Client: The target is the copper chaperone PCu(A)C from Betaproteobacteria, possibly just one domain of it: MISIQRLKLCGLLFTLFCAGAAQAQTVTVRDAWIRGTVQGQSATGAFMELTAKAHARLVAASSPVAGVAEVHNMRMENGVMRMFPVAGIDIPAGRSVKLASGGYHVMLMQLQKPLNAGDKVPLSLTFELADKKRETVELSVEVRDVRGQPVKSHHGH

My starting design is an antibody Fv, numbered sequentially along each chain: VH: QVQLQQSGAELVRPGTSVKMSCKAAGYTFTDYHMGWIKQRPGHGLEWIGDIDTDDGETNYNEKFKVKATLTADTSSVTAYMQLSSLTSEDSAIYYCTRYYFPQPEYWGQGTLVTVSA VL: DIVMTQSPSSLAMSVGQKVTLSCKSSQSLSNTKPPIYFLAWYQQKPGQSPKMLVYFASDRHSGVPDRFIGSGSGTDFTLTISSVQAEDLADYFCQQSLKLPFTFGAGTKLELK

Folding the sequences together gives this model.
Amino acid sequence: MISIQRLKLCGLLFTLFCAGAAQAQTVTVRDAWIRGTVQGQSATGAFMELTAKAHARLVAASSPVAGVAEVHNMRMENGVMRMFPVAGIDIPAGRSVKLASGGYHVMLMQLQKPLNAGDKVPLSLTFELADKKRETVELSVEVRDVRGQPVKSHHGH
Amino acid sequence: QVQLQQSGAELVRPGTSVKMSCKAAGYTFTDYHMGWIKQRPGHGLEWIGDIDTDDGETNYNEKFKVKATLTADTSSVTAYMQLSSLTSEDSAIYYCTRYYFPQPEYWGQGTLVTVSA
Amino acid sequence: DIVMTQSPSSLAMSVGQKVTLSCKSSQSLSNTKPPIYFLAWYQQKPGQSPKMLVYFASDRHSGVPDRFIGSGSGTDFTLTISSVQAEDLADYFCQQSLKLPFTFGAGTKLELK
Repeated sequence: MISIQRLKLCGLLFTLFCAGAAQAQTVTVRDAWIRGTVQGQSATGAFMELTAKAHARLVAASSPVAGVAEVHNMRMENGVMRMFPVAGIDIPAGRSVKLASGGYHVMLMQLQKPLNAGDKVPLSLTFELADKKRETVELSVEVRDVRGQPVKSHHGH
Repeated sequence: QVQLQQSGAELVRPGTSVKMSCKAAGYTFTDYHMGWIKQRPGHGLEWIGDIDTDDGETNYNEKFKVKATLTADTSSVTAYMQLSSLTSEDSAIYYCTRYYFPQPEYWGQGTLVTVSA
Repeated sequence: DIVMTQSPSSLAMSVGQKVTLSCKSSQSLSNTKPPIYFLAWYQQKPGQSPKMLVYFASDRHSGVPDRFIGSGSGTDFTLTISSVQAEDLADYFCQQSLKLPFTFGAGTKLELK
């Protein structure tokens, strides 16, 4: 009799825990950065690591700094390099998916002005979940130089 | 700062093999593919091949497919190229290069290989 | 193989003059919409490894002086140096990365008078 009452209490605590976990975002974005640009460059990439608690799919991106933002892949196919938009990037539950210049990435095109290293750029990512609901993650993404590092101080250090 | 530090010059005999290294620093090694380029006077720059440093997948120029073997070791942050069955035509400077959207972006200082009887 | 043809093979110029280097490919260097051209330009100074100047035909690499201007489309590409400086003494190569094997032009040697 006591074990049944303890199971009911554990079930209530589990319900409260699940309700709290249901409010947490499904996709975590880590190490997001944008490659800096100078005058004369009209496109760049945004790179990051995506981890999902449940299966999710990155289906769209946007930023006010780019006239066009697309989810892309890059692959060698029959000896020909192809860079192309994709309908989405699948992020399996509990797995990490890397967005890098040699594979999946977010392409930012029609840039209106240079993106200077050290700038913070708004980036909106839209994910489609298994139940077809959408989850948007709003980021403030650091622009890094072509080395992938933050800009050092102008004070000569 | 991106650094690609290549191994030192090699003086080798015909018919032997050589393995050269390209140690990367200043960036995340597995985020970028590594290419290899041959330079000889009179023959210009020749692309040998490249490797995806994350999963080890390679592409080779058919001219070099038997000659060269590309590998990468993530634990030592180093890419390697082995050249086999060396002849005088393999005497050259060999560069490793980090790609940006498969375009050679940063280059190592080069490894001079001299094949001499 | 995609053949990359550069002209002229060598050129002697005075400081301050405008230089236009030509690179032609045997086939189009784009298969995207809108076009992205898989064409890069490299500078190699004596005794040094190559340095990227331009990628995607027209995007100047960071830290490259704005006097270096890449342009062109399809199969016809140019590198313009709007006002040549003494430090521009080098070989200049174009390179395609659309189709295996990736290939380079034979280069243009820029000499200063």

How does it sit?

Consultant: Heavy-chain CDR-H3 and the light-chain loops gather around the target's Met74, Met76, Met81 and Met83. Heavy-chain acids pair with target Arg35 and Lys98, while light-chain CDR-L2 meets target Gln41. All structures and binding changes here are computed predictions, not measurements.

Client: Heavy-chain His33 grazes target Gly102, and light-chain Asp59 rests against target Gln41. Is heavy-chain H33L with light-chain D59N likely to strengthen binding?

Consultant: No, the pair is probably neutral, so the start remains the current lead. Leu33 finds no steady partner, while Asn59 keeps the Gln41 contact, which apparently needs no negative charge.

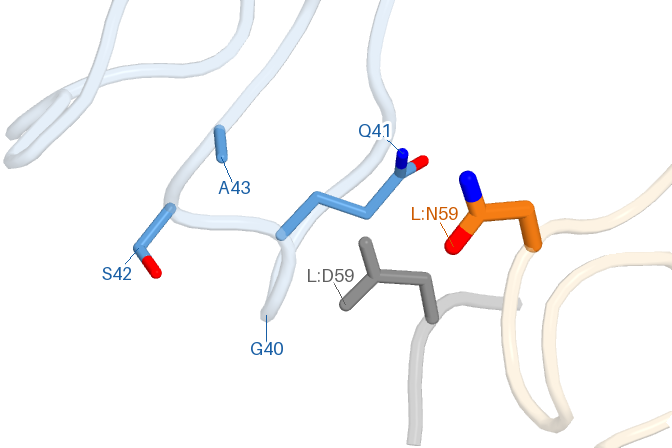
Light-chain D59N near target Gln41 and Ser42, with the old side chain gray, the new one orange and target residues blue. These views use one predicted model apiece and draw its polar contacts as dashes; a bond that most other predictions lack is treated as absent in the text.

Client: Heavy-chain Glu105 forms a salt bridge with target Arg35, and light-chain Phe38 lies against target Met74 and Met83. What do heavy-chain E105G and light-chain F38L together do to affinity?

Consultant: They lower predicted affinity, and the variant cannot be placed reliably. Losing the salt bridge is a plausible cause, but this pairing cannot separate the edits.

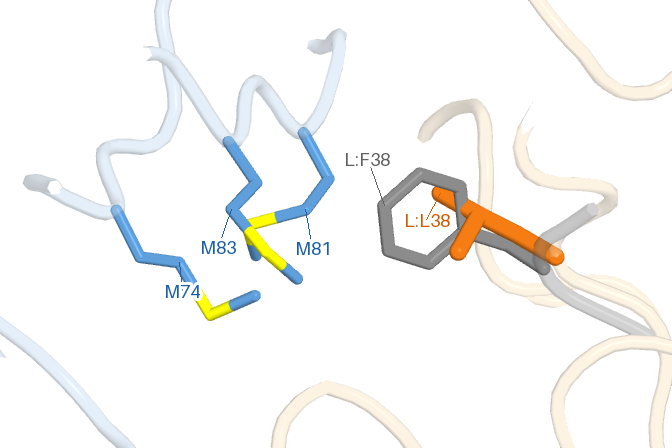
Light-chain F38L with target Met74, Met81 and Met83, the variant laid onto the earlier design's pose.

Client: Heavy-chain Tyr100 leans on target Arg35, and heavy-chain Pro102 on target Met74 and Met81. Does the Y100T plus P102V variant bind less well than the current lead?

Consultant: Yes, less well in the prediction, with no trustworthy pose. Threonine lacks tyrosine's reach and valine lacks proline's backbone restraint, so either could be responsible.

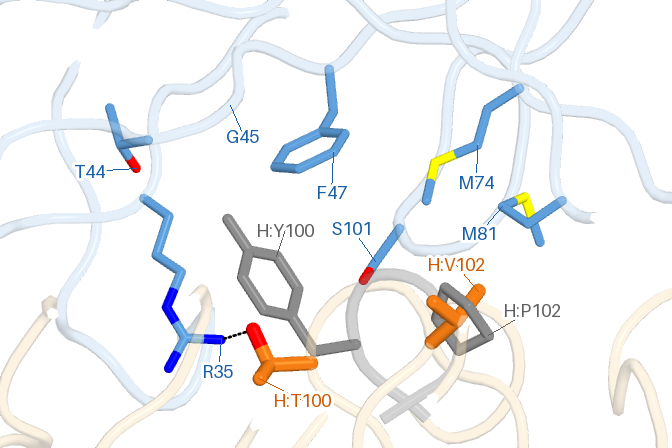
Heavy-chain Y100T and P102V near target Arg35, Met74 and Met81.

Client: Light-chain Phe56 touches target Met83. What's F56Y likely to do to binding?

Consultant: Likely diminish it, and the binding arrangement becomes uncertain. The added hydroxyl may be hard to accommodate among nonpolar methionines.

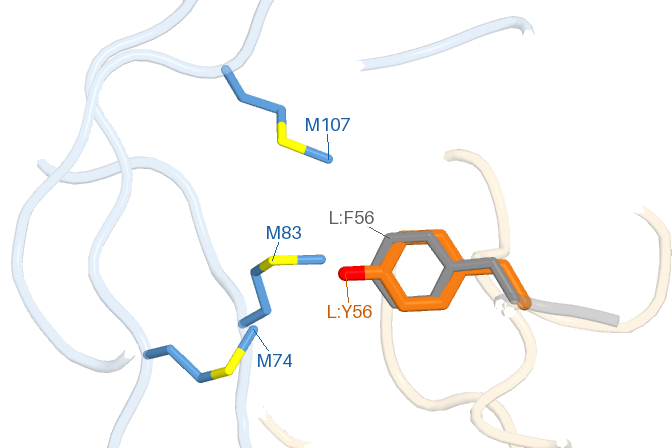
Light-chain F56Y beside target Met74, Met83 and Met107.

Client: Heavy-chain Phe101 nestles among target Phe47, Met74, Met83, Ser101 and His105. Is F101P likely to strengthen binding?

Consultant: No, it probably weakens it, and no dependable pose emerges. Proline presumably fills too little of this pocket and may distort the loop.

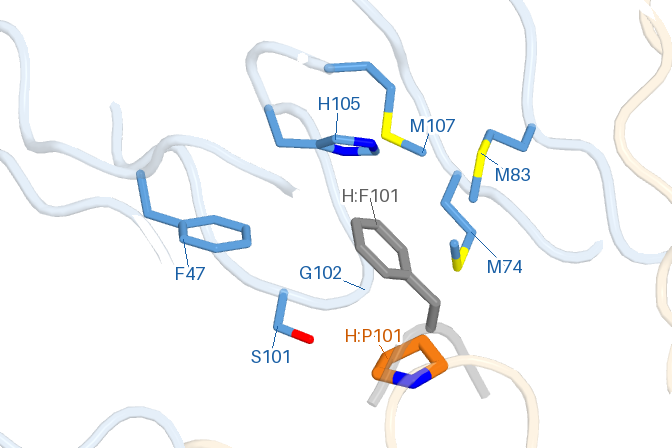
Heavy-chain F101P among target Phe47, Met74, Met83 and His105.

Client: Light-chain Asn31 hydrogen-bonds to the backbone of target Met81. What does N31W do to affinity?

Consultant: It is predicted to lower it, leaving the placement in doubt. Tryptophan is probably too bulky to reproduce the small amide's bond so close to the backbone.

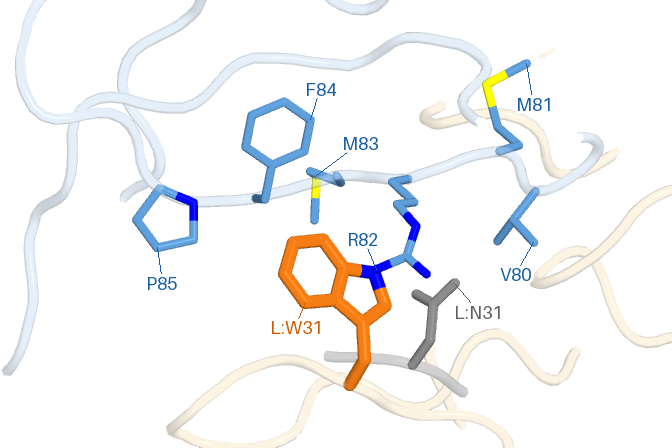
Light-chain N31W beside the target stretch from Val80 to Pro85.

Client: Light-chain Leu98 contacts target Val80 and makes a backbone-to-backbone hydrogen bond with target Met81. Does the L98F variant bind less well?

Consultant: No, it is expected to bind about as well, and the current lead stays. Phe98 keeps both contacts, plausibly because it is also hydrophobic and the hydrogen bond uses no side chain.

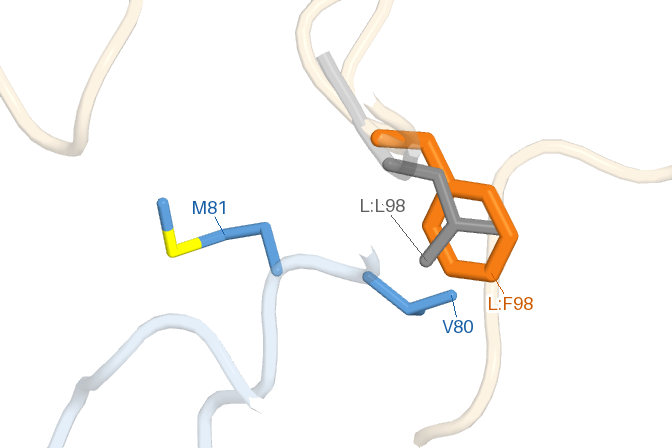
Light-chain L98F beside target Val80 and Met81.

Client: Heavy-chain Tyr32 only brushes target Trp33 and Ser101. What's Y32R likely to do to binding?

Consultant: Likely nothing, so it is not kept. The pose shifts and Arg32 sits near the like-charged target Lys98. New contacts with target Met81 elsewhere may offset that repulsion.

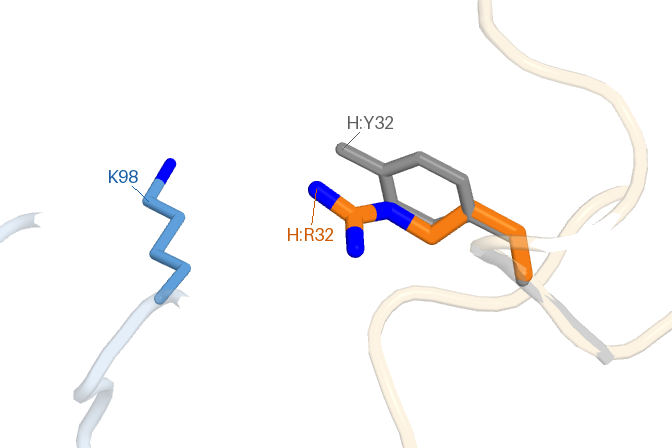
Heavy-chain Y32R near target Lys98, the old binder laid onto the new pose.

Client: Light-chain framework Tyr55 touches and hydrogen-bonds to target Gln41, and light-chain Ser62 touches target Val146. Is Y55N with S62D likely to strengthen binding?

Consultant: No, probably neutral, and the current lead stands. The antibody adopts a different pose in which neither new residue holds a steady contact. The contacts don't explain why that costs nothing.

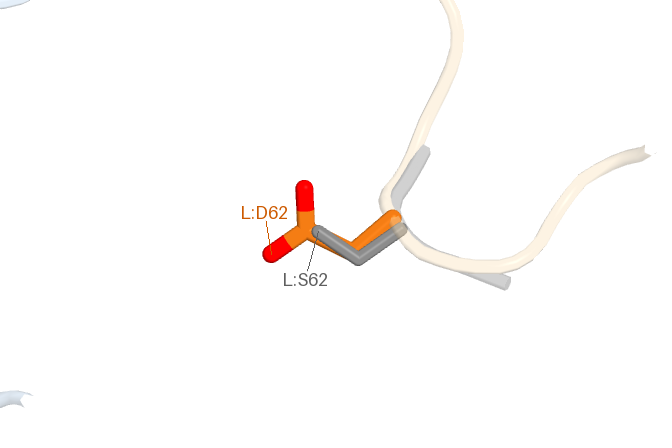
Light-chain S62D, the old binder laid onto the new pose, with no target residue close enough to draw.

Client: Back to light-chain Phe38, against target Met74 and Met83. What does F38L alone do to affinity?

Consultant: It raises predicted affinity, and this variant becomes the current lead. Leu38 contacts target Met81 instead, perhaps because a smaller, flexible hydrophobe fits the methionines more easily. This also implicates E105G in the earlier paired loss.

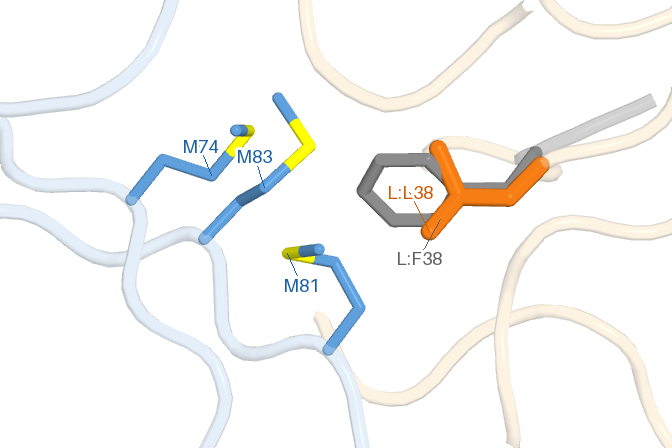
Light-chain F38L among target Met74, Met81 and Met83.

Client: Heavy-chain Glu105 still pairs with target Arg35. Does the E105A variant bind less well than the current lead?

Consultant: Yes, far less well by prediction, with no reliable placement. Alanine and glycine both remove the charge, suggesting the salt bridge is an anchor. It may also offset the repulsion between heavy-chain Arg98 and that same target arginine.

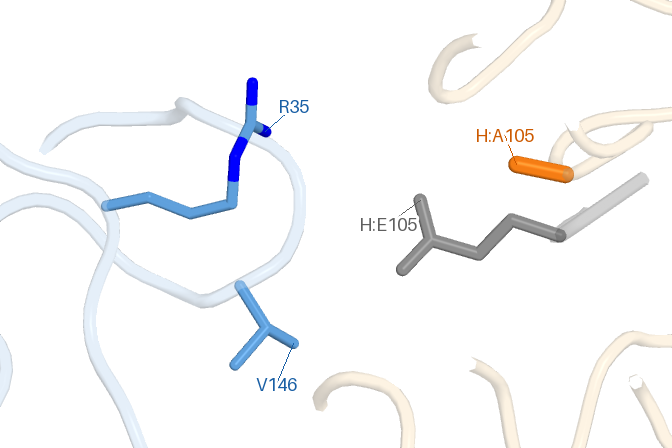
Heavy-chain E105A near target Arg35 and Val146.

Client: Heavy-chain Phe101 now contacts target Met74, Met83, Ser101 and His105, and light-chain Ser62 touches target Val146. What are heavy-chain F101L and light-chain S62H likely to do to binding?

Consultant: Likely enhance it, and both enter the current lead. Leu101 meets target Phe47, His105 and Met107, and its backbone hydrogen-bonds to Ser101. His62 spans target Val146 and Arg147. Leucine may fit the pocket in a way proline cannot, and histidine reaches farther than serine, but neither earns the credit alone.

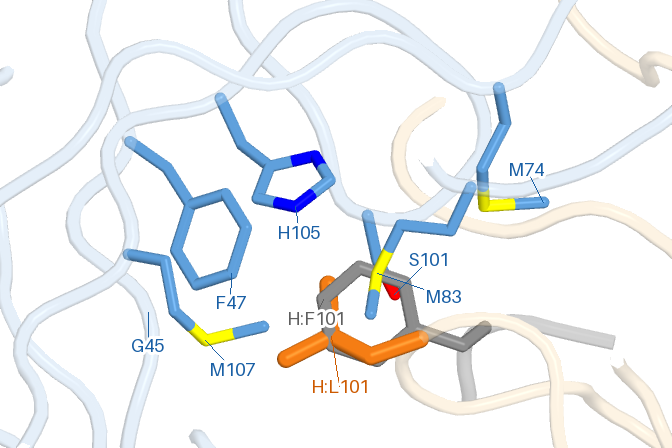
Heavy-chain F101L among target Phe47, Ser101, His105 and Met107.

Client: Heavy-chain Tyr100 lies against target Arg35 and now hydrogen-bonds to target Thr44 and the Gly45 backbone. Is Y100A likely to strengthen binding?

Consultant: No, it probably weakens it greatly, and the pose becomes unreliable. Alanine offers neither a ring to cover the arginine nor a hydroxyl for those bonds. Threonine's short reach may have mattered earlier for similar reasons.

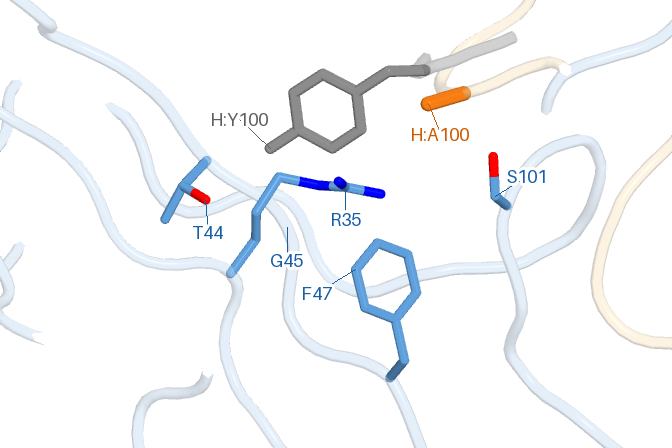
Heavy-chain Y100A near target Arg35, Thr44 and Gly45.

Client: Heavy-chain His33 now touches target Gly102 and hydrogen-bonds to its backbone, while light-chain Leu98 only skims target Met81 and Arg82. What do heavy-chain H33P and light-chain L98F do to affinity?

Consultant: They raise it in the model, and both are carried forward. Pro33 stays against Gly102 without the hydrogen bond, Phe98 remains in light contact, and the heavy-chain Thr30 backbone bonds to target Lys98. Proline may steady CDR-H1. L98F was neutral by itself, but in an earlier design, so the credit remains uncertain.

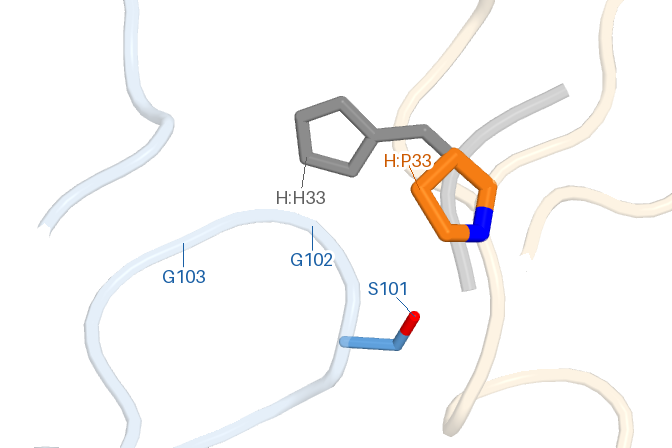
Heavy-chain H33P beside target Ser101, Gly102 and Gly103.

Client: Heavy-chain Asp52 forms a salt bridge with target Arg75. Does the D52N variant bind less well?

Consultant: No, it is predicted to bind better and becomes the current lead. Asn52 rests against Arg75 and hydrogen-bonds to target Arg82, while heavy-chain Asp31 gains a backbone bond with target Gly102. With heavy-chain Asp50, Asp54 and Asp55 nearby, a neutral amide may relieve charge crowding while those acids serve the arginines.

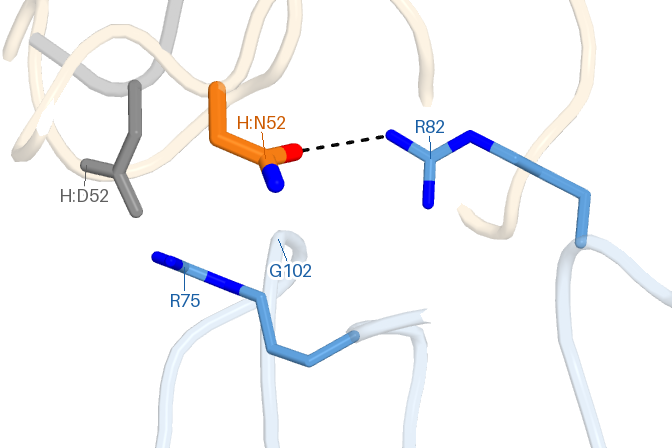
Heavy-chain D52N near target Arg75, Arg82 and Gly102.

Client: Light-chain His62 lies against target Val146 and Arg147. What's H62Y likely to do to binding?

Consultant: Likely nothing, so histidine stays. Tyr62 touches target Arg35, Val38, Gln41 and Val146, hydrogen-bonding to Arg35 and the Gly36 backbone. However, the Arg147 contact goes, as does a bond from heavy-chain Gly26 to target Gln149. The gains and losses may cancel.

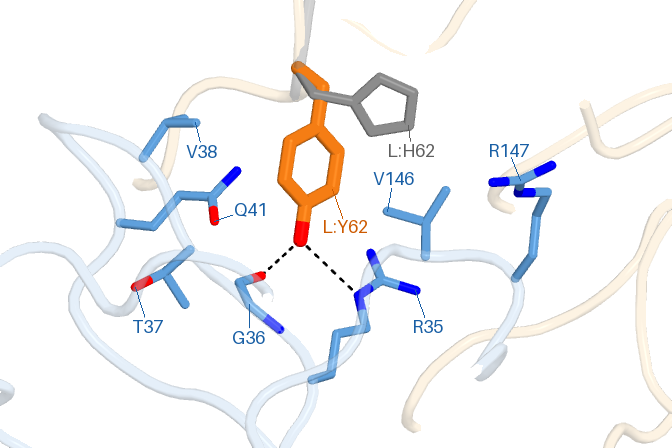
Light-chain H62Y among target Arg35, Val38, Gln41, Val146 and Arg147.

Client: Light-chain Ile36 sits against target Met109. Is I36E likely to strengthen binding?

Consultant: No, it probably weakens it sharply, and it is dropped. Glu36 still touches Met109, but placing a charge against a nonpolar side chain likely costs hydration with little in return. Heavy-chain contacts with target Arg75, Ala100 and Gly102 also disappear.

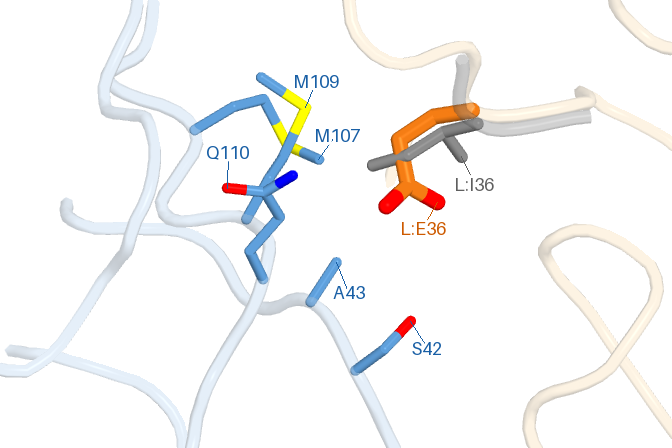
Light-chain I36E near target Met107, Met109 and Gln110.

Client: Which design comes out best overall?

Consultant: The one carrying heavy-chain H33P, D52N and F101L with light-chain F38L, S62H and L98F. It is predicted to bind far better than the start, with a confidently modelled interface: VH: QVQLQQSGAELVRPGTSVKMSCKAAGYTFTDYPMGWIKQRPGHGLEWIGDINTDDGETNYNEKFKVKATLTADTSSVTAYMQLSSLTSEDSAIYYCTRYYLPQPEYWGQGTLVTVSA VL: DIVMTQSPSSLAMSVGQKVTLSCKSSQSLSNTKPPIYLLAWYQQKPGQSPKMLVYFASDRHHGVPDRFIGSGSGTDFTLTISSVQAEDLADYFCQQSFKLPFTFGAGTKLELK

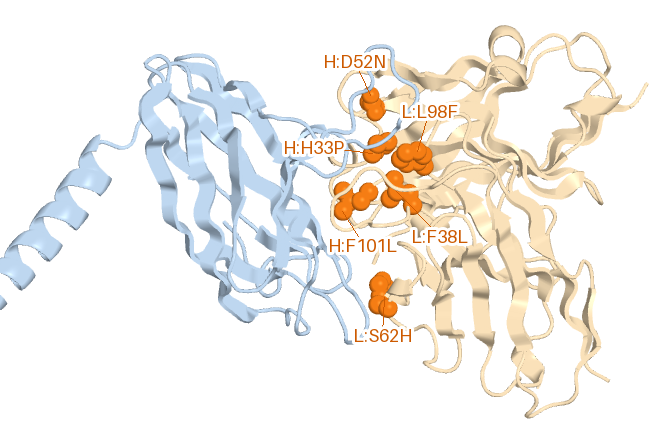
The whole final complex, target pale blue and binder pale orange, with side chains that differ from the start as orange spheres.

Client: So what does this target want from a binder?

Consultant: The predictions favor firm anchoring at target Arg35: an acid at heavy-chain 105, and a tyrosine at heavy-chain 100 that also reaches target Thr44 and Gly45.

Across the target's methionines, they favor nonpolar side chains that fit, with no general reward for bulk. The best design uses leucine at light-chain 38 and heavy-chain 101, proline at heavy-chain 33 and 102, phenylalanine at light-chain 56 and isoleucine at light-chain 36.

Around the edges, they favor a small amide at light-chain 31 to meet the target backbone, and a neutral amide at heavy-chain 52 among the acids facing target Arg75 and Arg82. Histidine and tyrosine serve about equally at light-chain 62, despite tyrosine's extra contacts.

They argue against stripping either Arg35 anchor, putting proline at heavy-chain 101 or tryptophan at light-chain 31, and bringing a hydroxyl at light-chain 56 or a charge at light-chain 36 against the methionines.